# Editing a minibinder against a bacterial PilZ domain-containing protein

The target is a bacterial PilZ domain-containing protein: MPQRNDHRHFYRMMVNAEVKLMINDPEAARVLDGVCRDLSASGMAVEVDEPLEMGTLIRVRLESPDASVAPLDATAKVMRCSQENEDCYQLGLAFLELN

The starting minibinder: SAKIRLRIEYDPETGILNITLTVEVNGKVKRYKGEFNLKDPDVDKKEQKRHILWFLAQGKSVIEAVKEEDPGNEEAEEMLEEVKKLMKLVQKLQ

Computed backbone of the complex, before any changes:
């Protein structure tokens, strides 16, 4: 039985925001588009259409639909990946840095 | 053809700001919620301000989409102005 380590009490957001996951392959510039469903100070839940391996390090950009408001950038680690259906995966990401 | 509800609640004792936007189109409901502790001493205030503004930008975009699909929706226009006012207030924090 794991201890609950959730420190998301700073803030919590339920959203449906566009997110870009930049997977570290600089020669192939691989970008995976997704939708952020839940965001806190410690991490986020993202829906994507392909899986990522546990422990993968990625850069994340949370898009802003308002030009006067900057997007949010993060570096994160994939902590869970579960398949919801054939083309839908739920990722749990833990932030290493959130800018 | 769309129903919008915007709720902004601030509790000065706890410092917790709750913002909820609910949109119903053709019986389908989407909710956007943001909860922010403005009195948390461990939070970087510049980062918190950026995050609140980012959340409000999401809400503004949703309301703008409703206005585009339903130009006569007076509630959407009023809520858009409320979100814009809150964004201005947040930009002036700290």
């Amino acid at each position: 039985m794991p201890q609950r380590n959730d420190h998301r009490h700073f803030y919590r957001m339920m959203v449906n925001a566009e997110v870009k996951l930049m997977i570290n392959d600089p020669e192939a510039a691989r970008v995976l588009d997704g939708v952020c469903r839940d965001l806190s100070a410690s991490g986020m839940a993202v829906e994507v259409d392909e899986p990522l391996e546990m422990g993968t390090l990625i850069r994340v950009r949370l898009e802003s639909p308002d030009a006067s408001v900057a997007p949010l950038d993060a570096t994160a680690k994939v902590m869970r990946c579960s398949q919801e259906n054939e083309d839908c995966y739920q990722l749990g990401l833990a932030f290493l840095e959130l800018n | 053809s769309a129903k919008i509800r915007l709720r902004i609640e601030y509790d000065p004792e706890t410092g917790i700001l709750n913002i909820t936007l609910t949109v119903e189109v053709n019986g389908k409901v989407k909710r956007y919620k943001g909860e922010f502790n403005l009195k948390d001493p461990d939070v970087d205030k510049k980062e918190q301000k950026r995050h609140i503004l980012w959340f409000l930008a999401q809400g503004k975009s949703v309301i703008e989409a409703v206005k585009e699909e339903d130009p006569g929706n007076e509630e959407a226009e009023e809520m858009l102005e409320e979100v814009k006012k809150l964004m201005k207030l947040v930009q002036k924090l700290q």

All structures and changes in binding here are computed predictions, and none has been confirmed by measurement.

## N37D+H51K

Q: Binder N37, on strand 3, pairs its backbone with target F10, while H51 on helix 1 rests against target Y11, L72 and L98. If we introduce N37D+H51K, should we expect improvement?

A: No, expect a steep decline. The mutant has no reliable bound structure, but a charged lysine probably suits that nonpolar patch less than a ring does. The parent sequence, meaning the best design so far, stays unchanged.

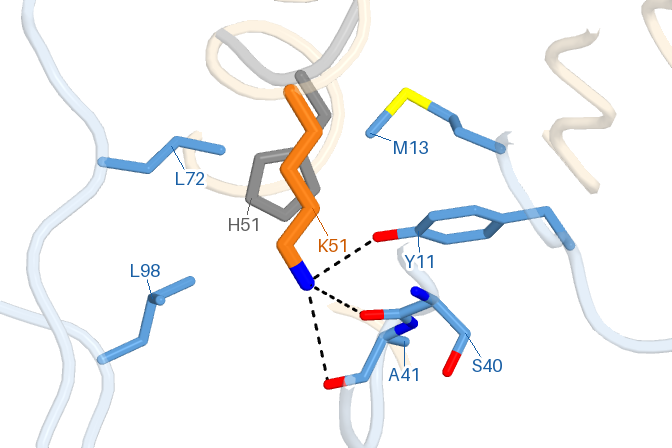
H51K near target Y11, L72 and L98, with the old side chain gray, the new one orange and target residues blue. Here and below, any dashes link polar atoms that lie close in one sampled model; the text follows the consensus of the predictions, so the two can differ.

## E35L+R50Y

Q: Binder E35 on strand 3 pairs with target R12, and R50 on helix 1 hydrogen-bonds to the backbone of target N99. With E35L+R50Y, which way would binding move?

A: Sharply downward, most likely. The new contacts are uncertain, and either lost charge could matter.

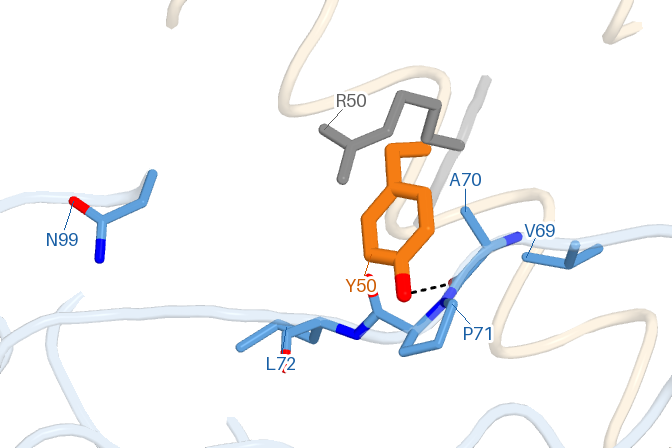
R50Y near target P71, L72 and N99.

## A57W+M87H

Q: Binder A57 on helix 1 nestles against target P65 and V69, and M87 on helix 2 grazes target D66 and V69. Is A57W+M87H a better binder?

A: No, it is predicted to be much poorer, with no dependable placement. Tryptophan may be too large for alanine's space.

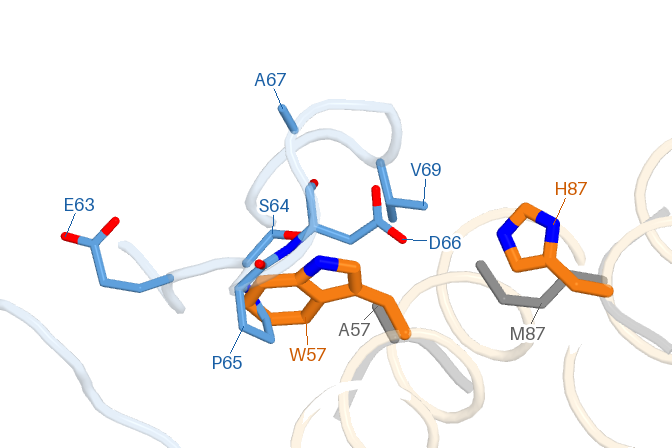
A57W+M87H overlaid on the parent's pose, near target P65, D66 and V69.

## L53F+F55Y+A57N

Q: On binder helix 1, L53 brushes target V69, F55 touches target M13 and V15, and A57 meets target P65 and V69. Would ordering L53F+F55Y+A57N give us a better binder?

A: No, a far worse one is predicted. Its position is unclear, though polar groups at 55 and 57 plausibly disrupt nonpolar packing.

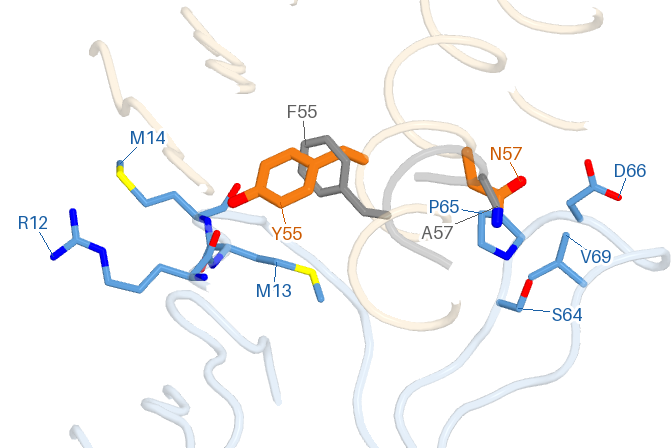
F55Y+A57N overlaid on the parent's pose, near target M13, P65 and V69.

## F36L+L53M

Q: Binder F36 on strand 3 lies against target Y11 and M13, while L53 just reaches target V69. How does F36L+L53M affect the favorability of binding?

A: It is predicted to go down. L36 keeps both partners and M53 settles onto target V69, but binder H51 loses target L98, and binder W54 loses target M13 and a hydrogen bond to target L62. Phenylalanine may help seat these neighbors.

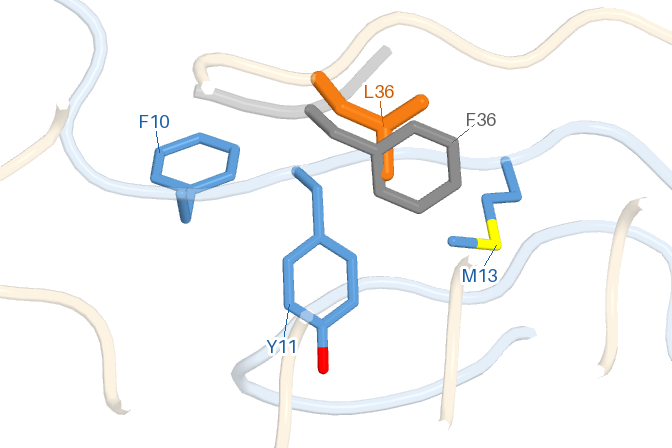
F36L beside target F10, Y11 and M13.

## N37D+D40P+E78K

Q: Binder N37 and loop residue D40 both contact target F10, while E78 on helix 2 has no lasting target contact. Should we expect N37D+D40P+E78K to help?

A: Yes, a large improvement is expected, and this becomes the parent sequence. D37 keeps the backbone pairing and joins P40 in packing against target F10. Proline may steady the loop, though no single edit can take the credit. N37D's presence here points to H51K as the first mutant's problem.

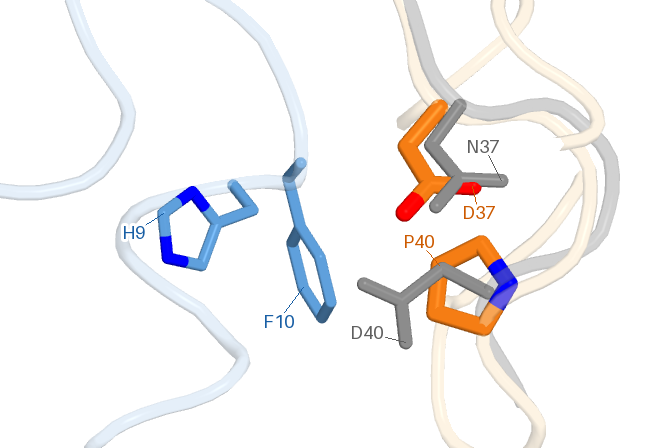
N37D+D40P beside target H9 and F10.

## E35Q+D37Y

Q: Binder E35 and D37 pair with the backbone of target R12 and F10. If the parent sequence acquires E35Q+D37Y, where does binding go?

A: Far downward, most likely. No trustworthy complex emerges, but tyrosine may crowd the end of the strand.

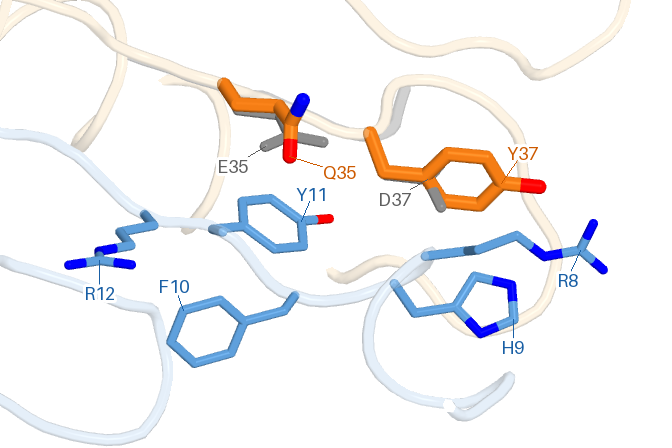
E35Q+D37Y near target H9, F10 and R12.

## Q58L+S61M

Q: On binder helix 1, Q58 hydrogen-bonds to the backbone of target E63, and both Q58 and S61 touch target P65. Does Q58L+S61M outdo the parent sequence?

A: No, predicted binding is much poorer, and the geometry is unresolved. Methionine may not fit where the small serine meets target P65.

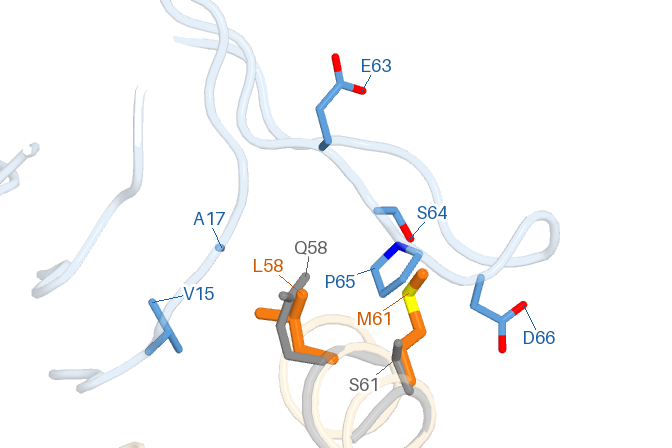
Q58L+S61M overlaid on the parent's pose, near target V15, E63 and P65.

## E35P+F36Q

Q: Binder E35 pairs with target R12, and F36 covers target Y11 and M13. Would ordering E35P+F36Q get us a better binder?

A: No, expect a far worse one, without a credible binding mode. Proline lacks the backbone NH used in strand pairing, and glutamine gives up an aromatic face, so both could hurt.

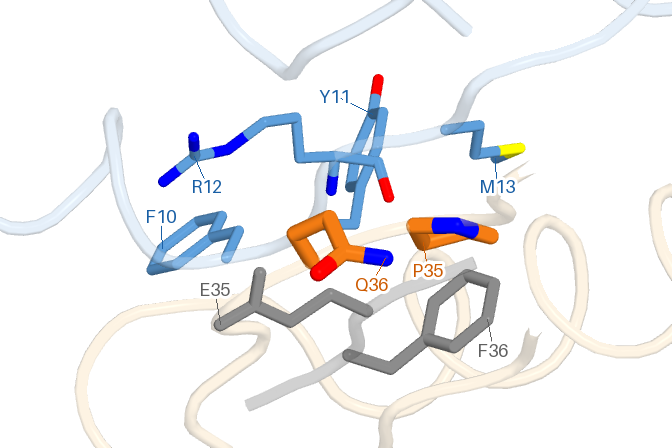
E35P+F36Q overlaid on the parent's pose, near target Y11, R12 and M13.

## P40V+Q58L

Q: Binder P40 touches target F10, and Q58 contacts target E63 and P65. What does P40V+Q58L do to the favorability of binding?

A: It goes up in the prediction, and both edits carry forward. V40 stays on target F10, while L58 trades glutamine's contacts for target V15 and A17. Binder R31 and Q48 gain hydrogen bonds to target N16 and F10, respectively. Leucine plausibly suits its nonpolar partners, which casts suspicion on S61M in the earlier pairing.

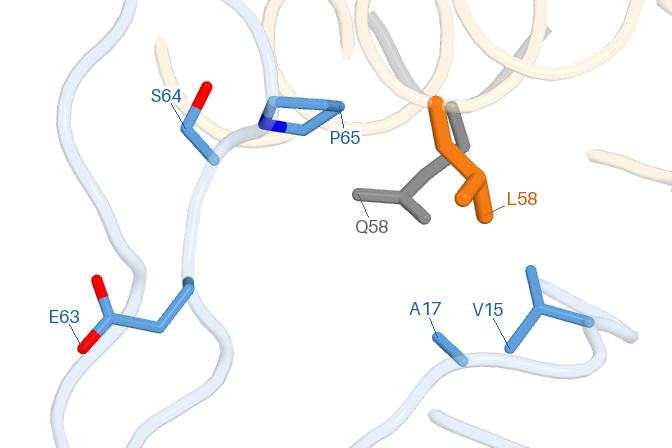
Q58L near target V15, A17, E63 and P65.

## R31T+Y32R+F36V

Q: On binder strand 3, R31 bonds through its backbone to target N16, Y32 touches target V15 and N16, and F36 meets target Y11 and M13. Should we expect a gain from R31T+Y32R+F36V?

A: No, expect a large decline. The mutant cannot be placed with confidence, perhaps because two aromatic contacts disappear together.

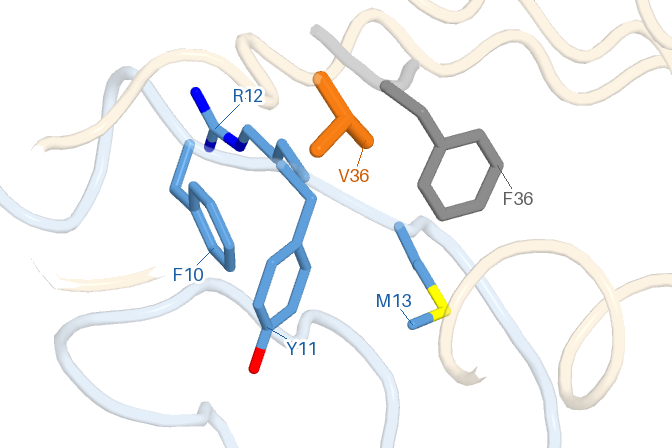
F36V overlaid on the parent's pose, near target Y11 and M13.

## K39F+Q48L+H51F

Q: Binder loop residue K39 has no steady target partner. On helix 1, Q48 contacts target F10 and Y11, while H51 hydrogen-bonds to target Y11 and touches target M13 and L72. Which way would K39F+Q48L+H51F move binding?

A: Probably nowhere, as the prediction stays about flat. F39 remains free, L48 leans on target F10, and F51 adds target L39 and L98 but loses its hydrogen bond. Binder W54 loses contacts with target M13 and E63, so gains and losses may cancel. The edits are not kept.

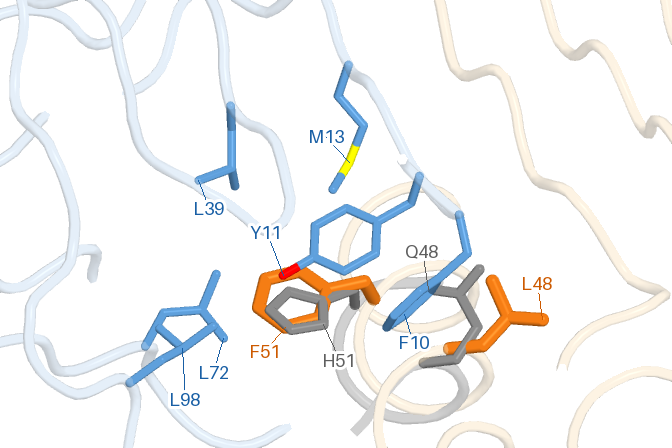
Q48L+H51F among target F10, Y11, L39 and L98.

## K60N+M87K

Q: Binder K60 on helix 1 forms a salt bridge with target D66, and M87 skims target D66 and V69. Is K60N+M87K the better binder?

A: No, it is predicted to be poorer. K87 gains a hydrogen bond to target S68, but neutral N60 hardly reaches target D66. The lost salt bridge is a likely cost.

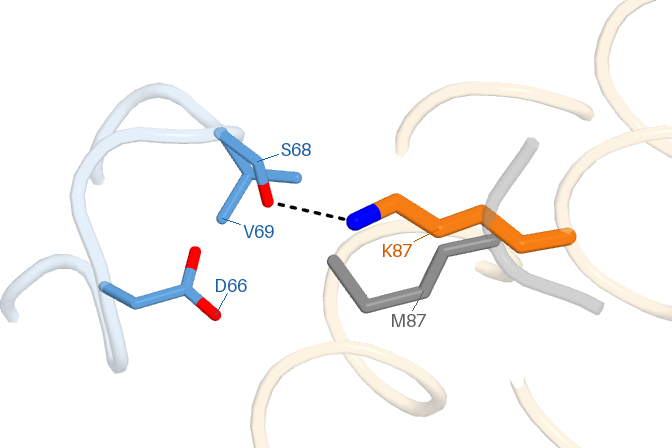
M87K near target D66, S68 and V69.

## L53Y+F55Y+A57I

Q: Binder L53 touches target V69, F55 meets target M13 and V15, and A57 faces target P65 and V69. Would ordering L53Y+F55Y+A57I improve on the parent sequence?

A: No, expect a much worse binder, with no settled arrangement on the target. All three side chains grow, possibly overfilling a snug interface.

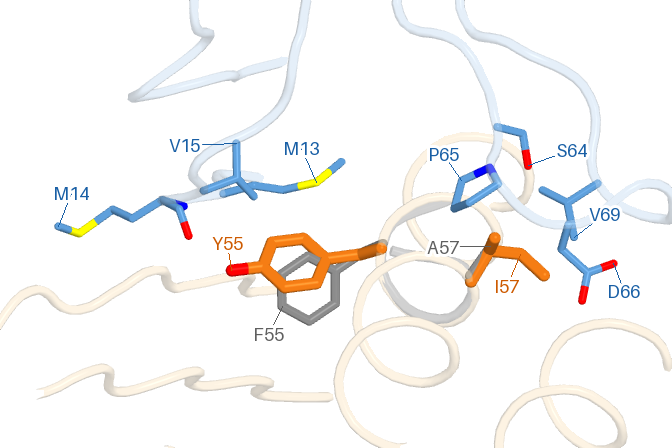
F55Y+A57I overlaid on the parent's pose, near target M13, V15 and P65.

## D37H+R50H

Q: Binder D37 pairs with target F10 and forms a salt bridge with target R4, while R50 bonds to target N99. How does D37H+R50H affect the favorability of binding?

A: It is essentially unaffected in the prediction, so the parent sequence stays. H37 keeps target F10 and swaps R4 for H9, while H50 bonds to the backbone of target A70 and P71. These look like even trades.

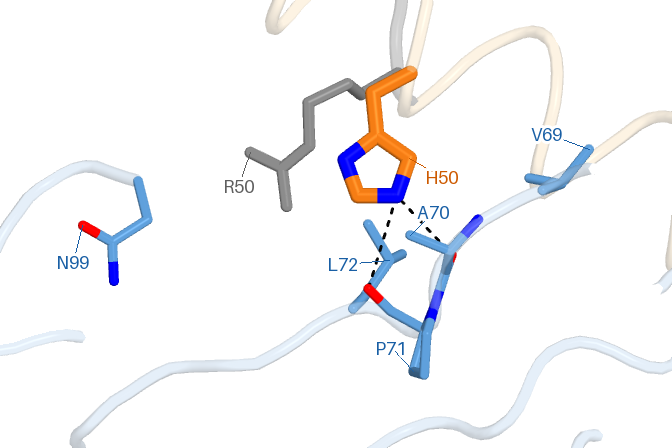
R50H near target A70, P71 and N99.

## Y32S+D37E+W54S

Q: Binder Y32 touches target V15 and N16, and D37 contacts target R4 and F10. W54 on helix 1 sits among target M13, A17, L62, S64 and L72. Should we expect Y32S+D37E+W54S to help?

A: No, expect a severe decline. No convincing complex is modelled, but serine would presumably leave tryptophan's pocket empty. The other edits may contribute.

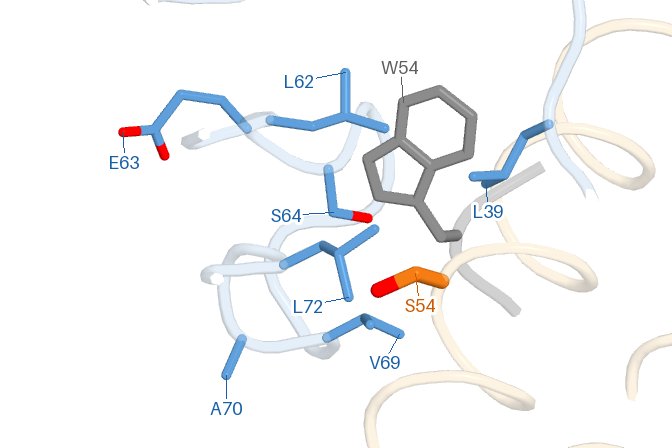
W54S near target L62, S64 and L72.

## Q48L+Q91R

Q: Binder Q48 bonds to the backbone of target F10 and touches target Y11, while Q91 on helix 2 grazes target S68. With Q48L+Q91R, which way would binding move?

A: Upward, the prediction says, and both edits are kept. L48 lies against target F10 and Y11, R91 hydrogen-bonds to the side chain and backbone of target S68, and binder E47 gains a bond to target Y11. Either edit could help, though Q48L also appears in an earlier neutral mutant.

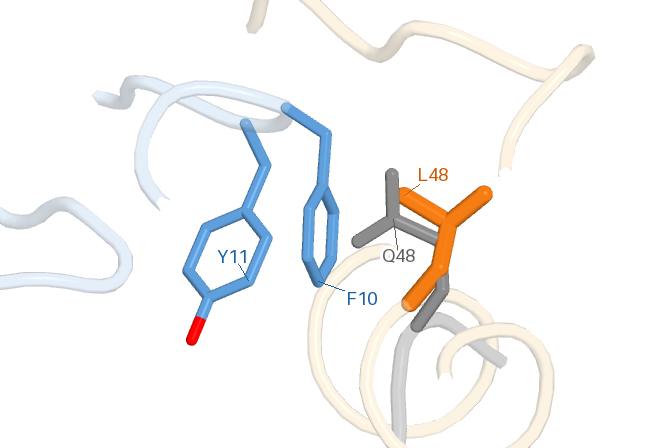
Q48L beside target F10 and Y11.

## K33E+G34D+F36Y

Q: On binder strand 3, K33 pairs with target M14, G34 brushes target R12 and M13, and F36 rests on target Y11 and M13. Does K33E+G34D+F36Y beat the parent sequence?

A: No, it is predicted to be far poorer, and its contacts are uncertain. Added charge and bulk may disturb the paired strands.

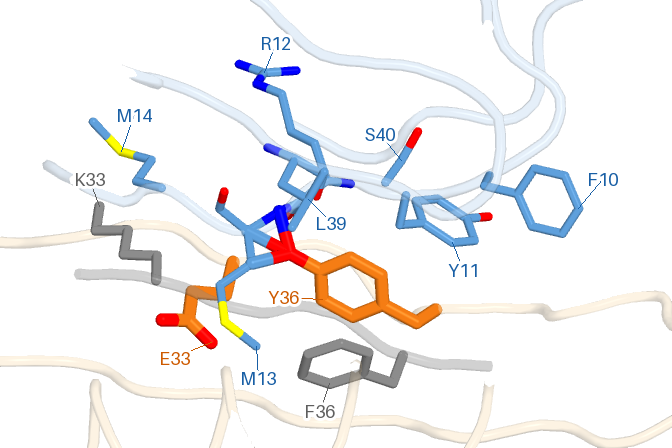
K33E+F36Y near target Y11, M13 and M14.

## The final design

The best design carries N37D+D40V+Q48L+Q58L+E78K+Q91R and is predicted to bind far better than the start: SAKIRLRIEYDPETGILNITLTVEVNGKVKRYKGEFDLKVPDVDKKELKRHILWFLALGKSVIEAVKEEDPGNEEAEKMLEEVKKLMKLVRKLQ

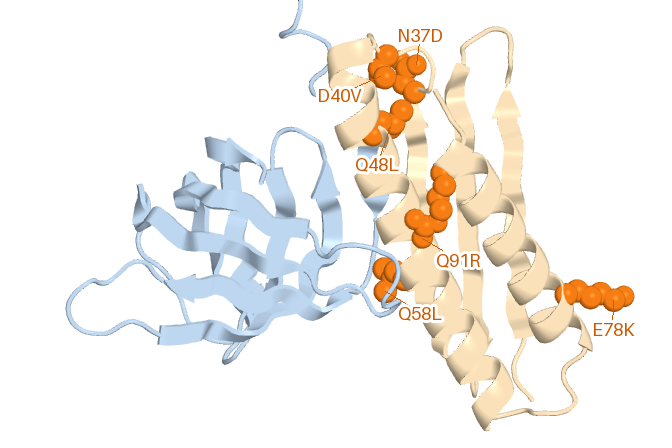
The final complex, with the target pale blue, the binder pale orange and side chains changed from the start as orange spheres.

## What this target wants

The predictions favor a binder strand whose positions 33, 35 and 37 pair with the backbone of target M14, R12 and F10, with aromatics at 32 and 36. Alongside it, helix 1 supplies a nonpolar face: W54 in the pocket by target L62 and L72, F55 and L58 around target V15, and a ring at 51. Binder V40 and L48 cover target F10.

At the rim, the favored contacts are polar, with binder K60 meeting target D66 and binder R91 meeting target S68.

Because the edits come in groups, individual lessons are inferences. Still, the predictions argue against proline in the pairing strand, replacing F36 or W54, lysine at 51, tyrosine at 55, and larger side chains at 57 or 61, where the helix runs close to target P65.